A glutamine sits on a strand at the heart of this site on the DUF3892 domain-containing protein from unclassified Chloroflexota, where a nanobody design met it with both backbone and side chain. Every structure and binding change here was predicted by computation, and none was observed.

Target: MKKNKFDGVLEAVRVDQNDQLLLAKIYEKRGVVWSDHFLVNREDFIQRIKNGNVFVVGTRQYKLGSSFETSDSVQLSLNNEQAYIRLDQENSPSDNLKNLPRF

Starting nanobody: EVQLVESGGGLVQAGGSLGLSCSASGLDLFGYVSGWYRQAPGKQREFVARIFQNGVAIYADTVKGRFTISRDNAKNTVYLQMNSLKPEDTAVYYCSSKNVGDSSYWGQGTLVTVSS

Predicted complex (target, then binder):
Amino acid sequence: MKKNKFDGVLEAVRVDQNDQLLLAKIYEKRGVVWSDHFLVNREDFIQRIKNGNVFVVGTRQYKLGSSFETSDSVQLSLNNEQAYIRLDQENSPSDNLKNLPRF
Amino acid sequence: EVQLVESGGGLVQAGGSLGLSCSASGLDLFGYVSGWYRQAPGKQREFVARIFQNGVAIYADTVKGRFTISRDNAKNTVYLQMNSLKPEDTAVYYCSSKNVGDSSYWGQGTLVTVSS
């Protein structure tokens, strides 16, 4: 039984000198439609995940409207009460953003 | 065919405890992000807890400190231990699982009723 695939899409990131996320370019589902992309800072993005929103990495498919081509699930690691954004399964004290586009 | 089956719901008095289980067939939960949601009558479904593939758990603010999500890979089962239950925890509880690039799967729900 398949229902909601994801609540948000992480399309690109701005990172600091240590490749840690500063800004996330995302789409979010708003009822039955998707928002246009917008930017959120690190704290806001982590809080959206902590609020239970499922985020995946992806890009918008213009020809199919609100369709996305998606890949990795966005997960959190927790170390010393600090959350980190990871696209892998490790619980390490740093972000792992793989080859997500940088802007 | 993938199936998620919730169990363990029932009637419990306020302040009590209840453990929910979500058994999976047709998939291996180890590779999945799993979670619990609940829906009270007349309300929208709300997030309760999620356990990521790396074992990290997150919780809705309303249940932090009272609920614990866990996973037993050998039994292919996700659990939700609910302590210090309140009447406002009354809802149908659904489990959900998702892998990378795939659809989310949902169970049929199990009813939890918390009486005063």

That glutamine, the target's Q75, faced the binder's CDR2, while CDR3 reached toward the target's lysine-rich N-terminus. Numbering is sequential along each chain. All edits were to the binder, each mutant being made from the best design so far, the parent.

## F52S and K98D

F52S replaced a CDR2 ring resting on the target's Q75 and L76, and K98D a CDR3 lysine against its V54. Predicted affinity was far lower, so the start remained the parent. No reliable pose emerged; both short, polar replacements probably gave up nonpolar contact.

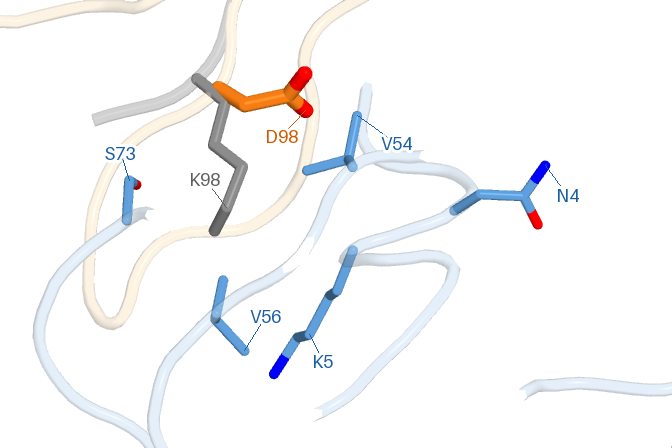
K98D laid onto the parent's pose near target K5, V54 and V56, with the old side chain gray, the new orange and target residues blue. These views use one predicted model apiece and draw its polar contacts as dashes; the text goes by what most predictions agree on, which may be fewer bonds.

## V33F and S103D

V33F enlarged a CDR1 residue that grazed the target's Q75, and S103D charged a CDR3 serine lying against its K2. The pair strengthened predicted binding and became the parent. F33 reached the target's V54 and S73, while D103 formed a salt bridge with K2. Either added packing or paired charges could explain the gain.

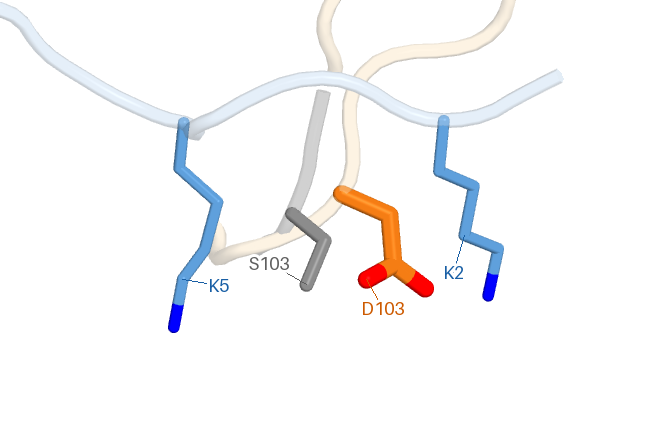
S103D with target K2 and K5.

## Y59M and S104D

Y59M changed a CDR2 residue skimming the target's K50, and S104D a CDR3 residue loosely touching M1 through K5. The mutant was predicted to perform on par with the parent, which stayed. M59 remained peripheral and D104 leaned on K5 without a salt bridge, suggesting some tolerance at both positions.

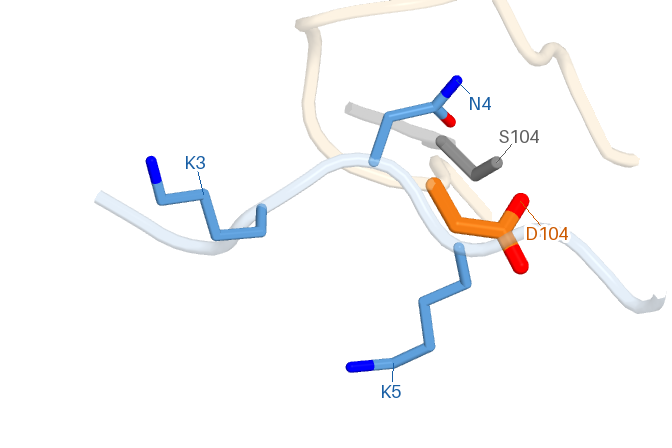
S104D with target K3, N4 and K5.

## F52D and D102A

F52D put an acid in place of the ring on the target's Q75 and L76, while D102A trimmed a CDR3 residue against its K5. The modelled interaction was strongly disfavoured, and neither edit was kept. The pose became uncertain, plausibly because a charge suits that partly nonpolar spot poorly.

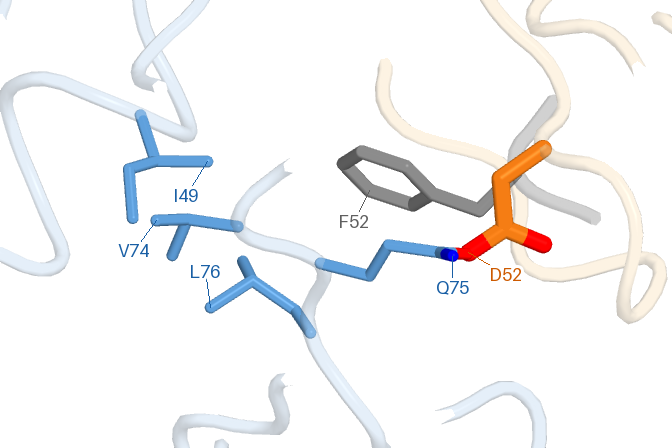
F52D laid onto the parent's pose near target I49, Q75 and L76.

## R50L and Y105R

R50L removed a CDR2 hydrogen bond to the target's G52 backbone, and Y105R changed a CDR3 residue brushing its M1. Computed affinity was lower, so the parent stood. L50 only grazed the target's V54, R105 hovered near M1 and K5, and the binder's D103 lost its salt bridge. The missing bonds, or positive charge added beside lysines, may have been responsible.

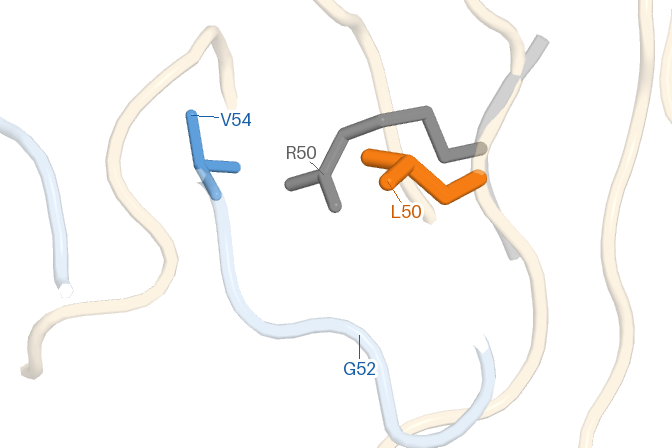
R50L with target G52 and V54.

## V56M and Y59F

In the binder's CDR2, V56M lengthened a side chain nestled against the target's S77 and L78, and Y59F removed a hydroxyl from the residue near its K50. This greatly weakened predicted binding and was discarded. No dependable pose remained. Since position 59 had accepted methionine, crowding at 56 seemed the likelier cause.

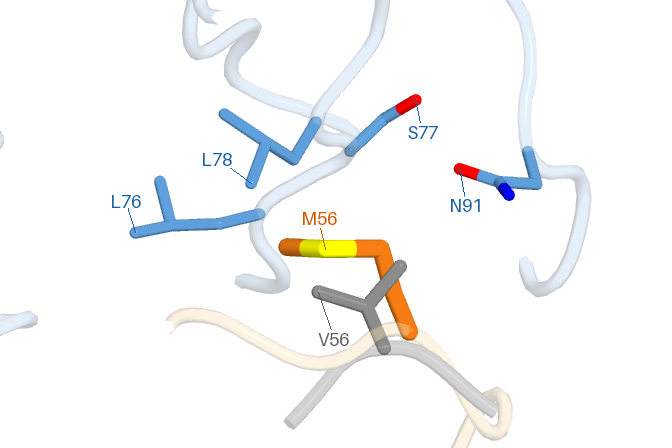
V56M with target L76, S77 and L78.

## Q53L and D102T

Q53L altered a CDR2 glutamine that lay against the target's Q89 and hydrogen-bonded to Q75 through backbone and side chain. D102T neutralised the acid beside the target's K5. The mutant was predicted to perform far worse and was dropped. L53 lost only the side-chain bond, and T102 scarcely reached K5, changes too modest to explain the fall clearly.

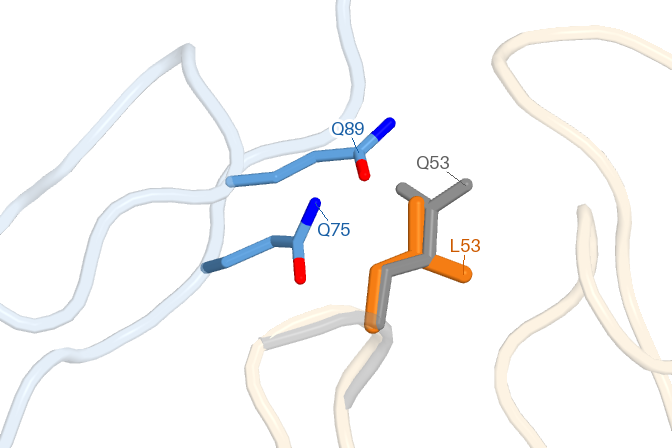
Q53L with target Q75 and Q89.

## N54F and Y105F

N54F replaced a CDR2 asparagine hydrogen-bonded to the target's backbone at L76 and E90, and Y105F altered the residue brushing its M1. Binding was heavily disfavoured in the prediction, leaving the parent in place. F105 had no lasting contact. F54 lay across the target's Q89, E90 and N91, but that packing apparently could not replace the hydrogen bonds.

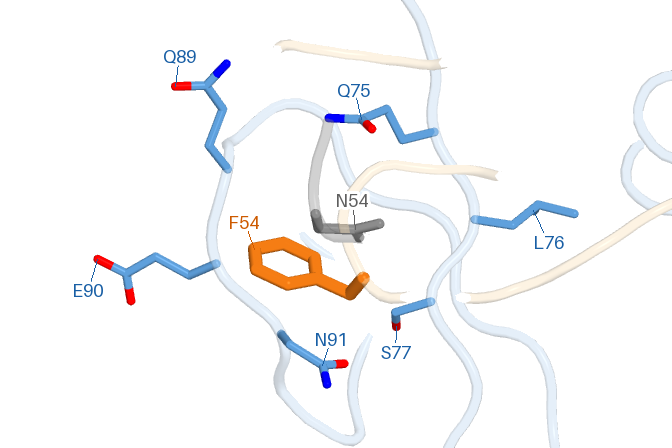
N54F with target L76, Q89, E90 and N91.

## F33W and D103H

F33W enlarged the CDR1 ring on the target's V54 and S73, and D103H replaced the acid paired with its K2. Predicted affinity was lower, and both edits were left behind. W33 held V54 but lost S73, while H103 made no stable contact. Either loss might have contributed.

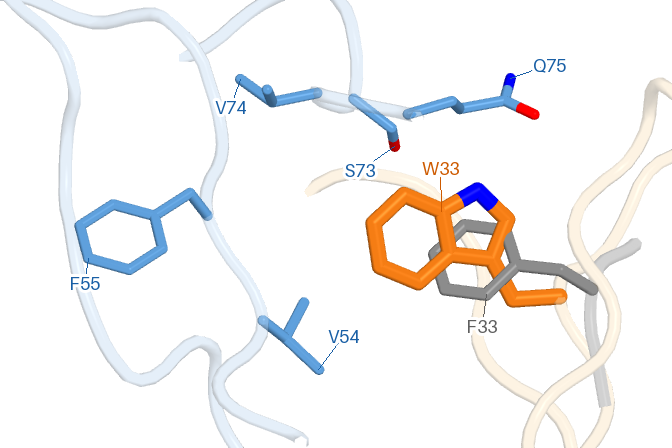
F33W with target V54, S73 and Q75.

## N54V and I58L

N54V removed the CDR2 amide bonded to the target's L76 and E90, and I58L reshaped a nearby side chain against its K50. The pair sharply weakened modelled binding and was not kept. There was no trustworthy pose to inspect, but valine, like phenylalanine, cannot supply asparagine's side-chain hydrogen bonds.

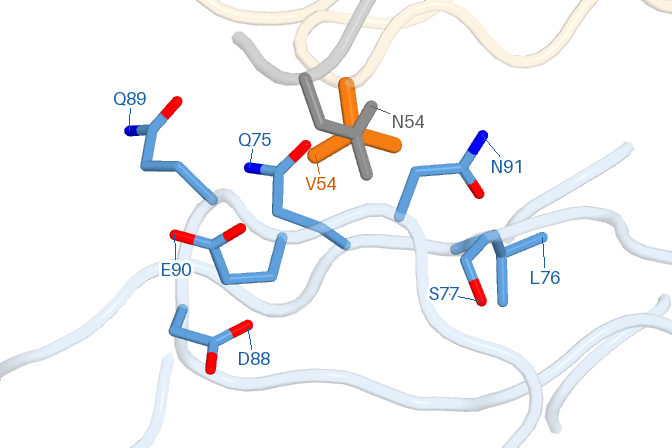
N54V with target L76, Q89 and E90.

## F52H and S104Q

F52H put a smaller, polar ring where phenylalanine met the target's Q75 and L76, and S104Q lengthened the serine near its N-terminus. The mutant was expected to perform far worse, so the parent stayed. Its placement was uncertain. With position 104 having tolerated aspartate, the inference was that 52 needed more than just a ring.

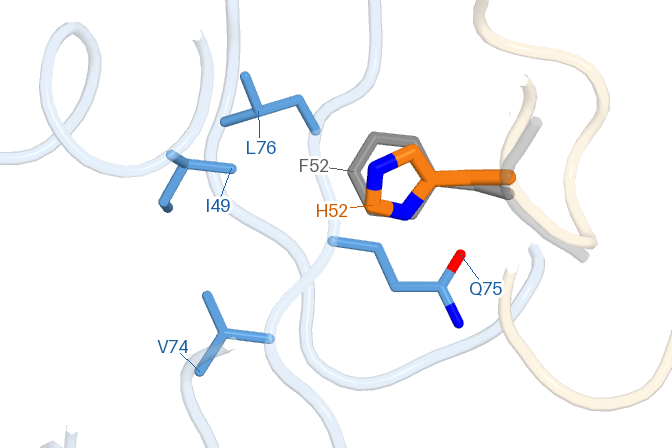
F52H with target I49, Q75 and L76.

## K98F and D103E

In CDR3, K98F replaced the lysine on the target's V54, and D103E lengthened the acid paired with its K2. The predicted interaction was strongly favoured, making this the new parent. F98 spread across the target's K5, F6, V54 and V56, while E103 kept the salt bridge. The binder's N54 also gained a backbone hydrogen bond to Q75. A ring probably suited this largely hydrophobic patch better than a charge next to K5.

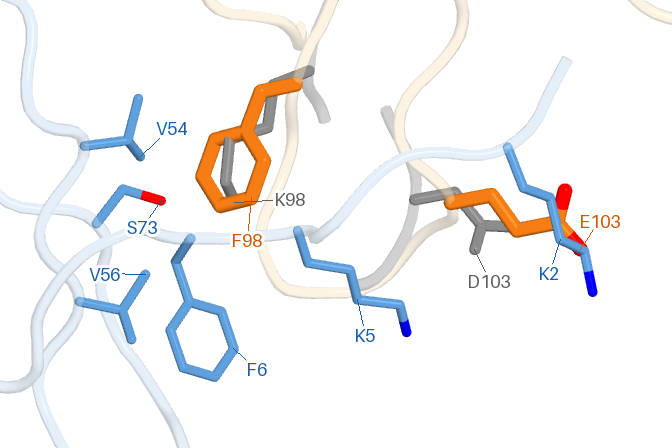
K98F and D103E with target K2, K5, F6, V54 and V56.

## I58V and E103D

I58V shortened the CDR2 residue against the target's K50, and E103D restored the shorter acid opposite its K2. Predicted affinity was similar, and the parent was retained. V58 still met K50, but D103 only brushed K2 and K5. Losing the salt bridge so cheaply pointed to F98 as the main source of the preceding gain.

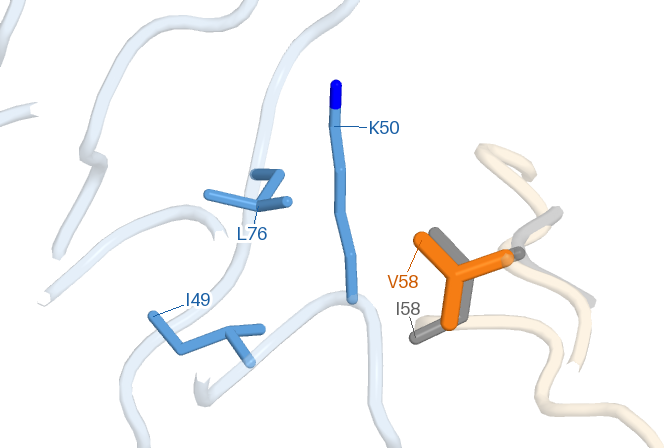
I58V with target I49, K50 and L76.

## F52V and V100F

F52V shrank the side chain on the target's Q75 and L76, while V100F enlarged a CDR3 residue against its V56 and S71. Together they greatly weakened computed binding and were set aside. No convincing pose was found; a gap at 52, crowding at 100 or both could account for that.

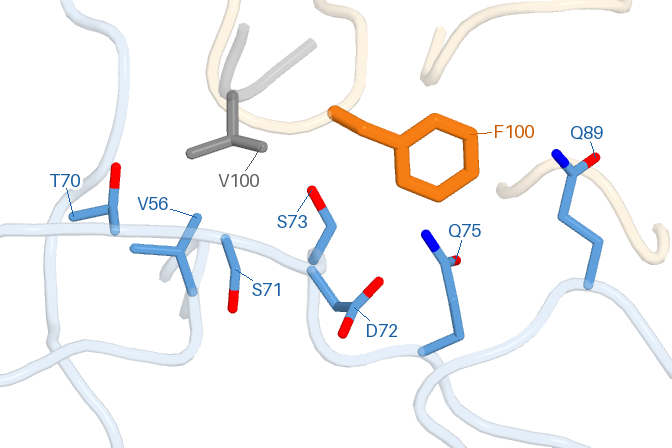
V100F with target V56, S71 and S73.

## Q53Y and F98Q

Q53Y replaced the CDR2 glutamine bonded to the target's Q75, and F98Q the ring on its patch around F6. The mutant was predicted to perform far worse than the parent, which stayed. Y53 kept its backbone bond and packing but had no side-chain bond. Q98 merely grazed the target's K5 and V54, so the vacated patch was a plausible cause.

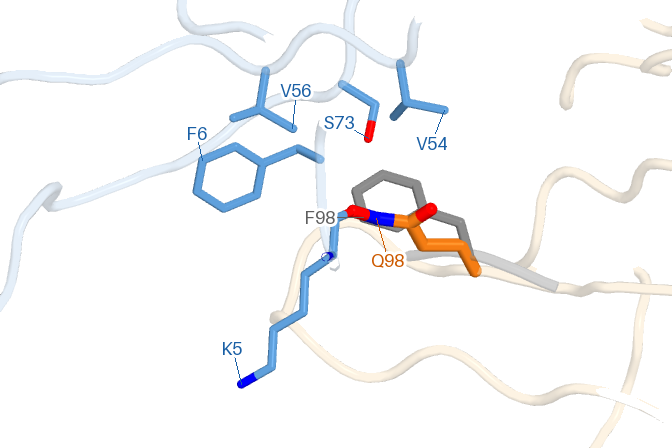
F98Q with target K5, F6, V54 and V56.

## Q53M and D102Q

Q53M also replaced the glutamine facing the target's Q75 and Q89, and D102Q changed an acid now only skimming its K5. The modelled interaction was essentially unaffected, and the parent stood. M53 kept the backbone bond and Q89 contact, while Q102 had no persistent partner. The side-chain bond to Q75 thus looked dispensable; unbranched methionine may mimic glutamine's shape better than leucine or tyrosine.

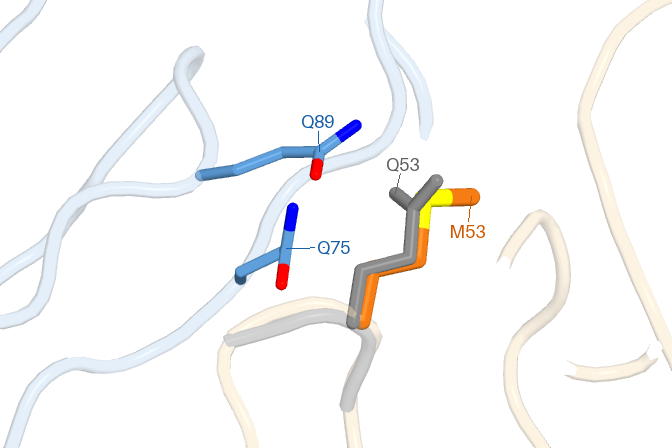
Q53M with target Q75 and Q89.

## F52L and S104D

F52L swapped the ring on the target's Q75 and L76 for an aliphatic group, and S104D acidified the serine near K2 through K5. Predicted affinity was far lower, so neither was kept. L52 touched the same residues and D104 met K5, but the binder's N54, V56 and F98 each lost a contact. As S104D had been tolerated on an earlier parent, F52's broad, flat shape probably mattered.

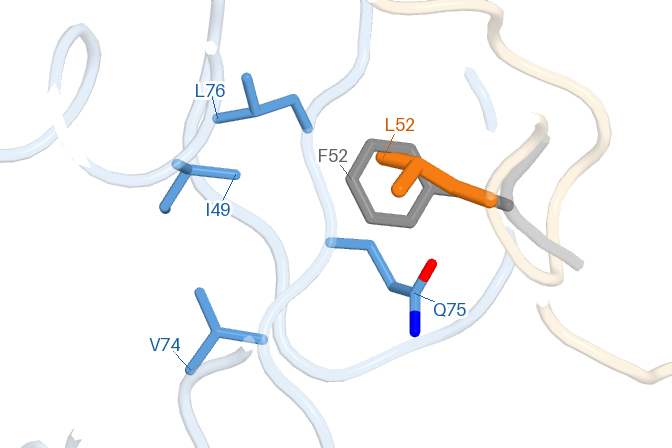
F52L with target I49, Q75 and L76.

## V100Y and S104K

In CDR3, V100Y enlarged the residue on the target's V56 and S71, and S104K put a base at the loose contact with its N-terminus. The pair weakened predicted binding and was not adopted. K104 gained a backbone bond to the target's N4 and a salt bridge to D7. However, Y100 shifted to S73 and the binder's F98 lost K5, suggesting that disturbed packing outweighed the new bonds.

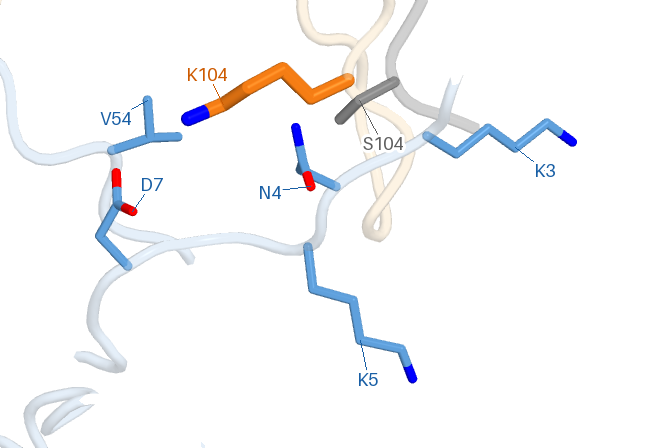
S104K with target N4, K5 and D7.

## What this target wants

The best design was the K98F and D103E mutant, carrying V33F, K98F and S103E relative to the start. It was predicted to bind far better, with a confidently modelled interface.

Final nanobody: EVQLVESGGGLVQAGGSLGLSCSASGLDLFGYFSGWYRQAPGKQREFVARIFQNGVAIYADTVKGRFTISRDNAKNTVYLQMNSLKPEDTAVYYCSSFNVGDESYWGQGTLVTVSS

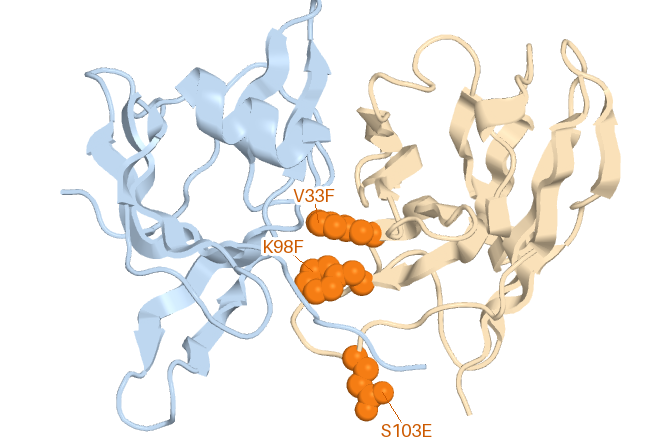
The final complex, with the target pale blue, the binder pale orange and side chains differing from the start as orange spheres.

The predictions favoured phenylalanine at two binder positions: 52, against the target's Q75 and L76, and 98, on its patch of K5, F6, V54 and V56. Around the first, they favoured backbone-bonding side chains at R50 and N54, glutamine or methionine at 53, and a compact valine at 56. Valine at 100, phenylalanine at 33 and an acid at 103 facing the target's K2 completed the preferred set, though that salt bridge seemed secondary. Binder positions 58, 59, 102 and 104 accepted some change.

The predictions argued against smaller or polar residues at 52, a polar residue at 98, hydrophobic replacements at 54, and extra bulk at 56 or 100. Because edits came in pairs, each of these preferences remains an inference.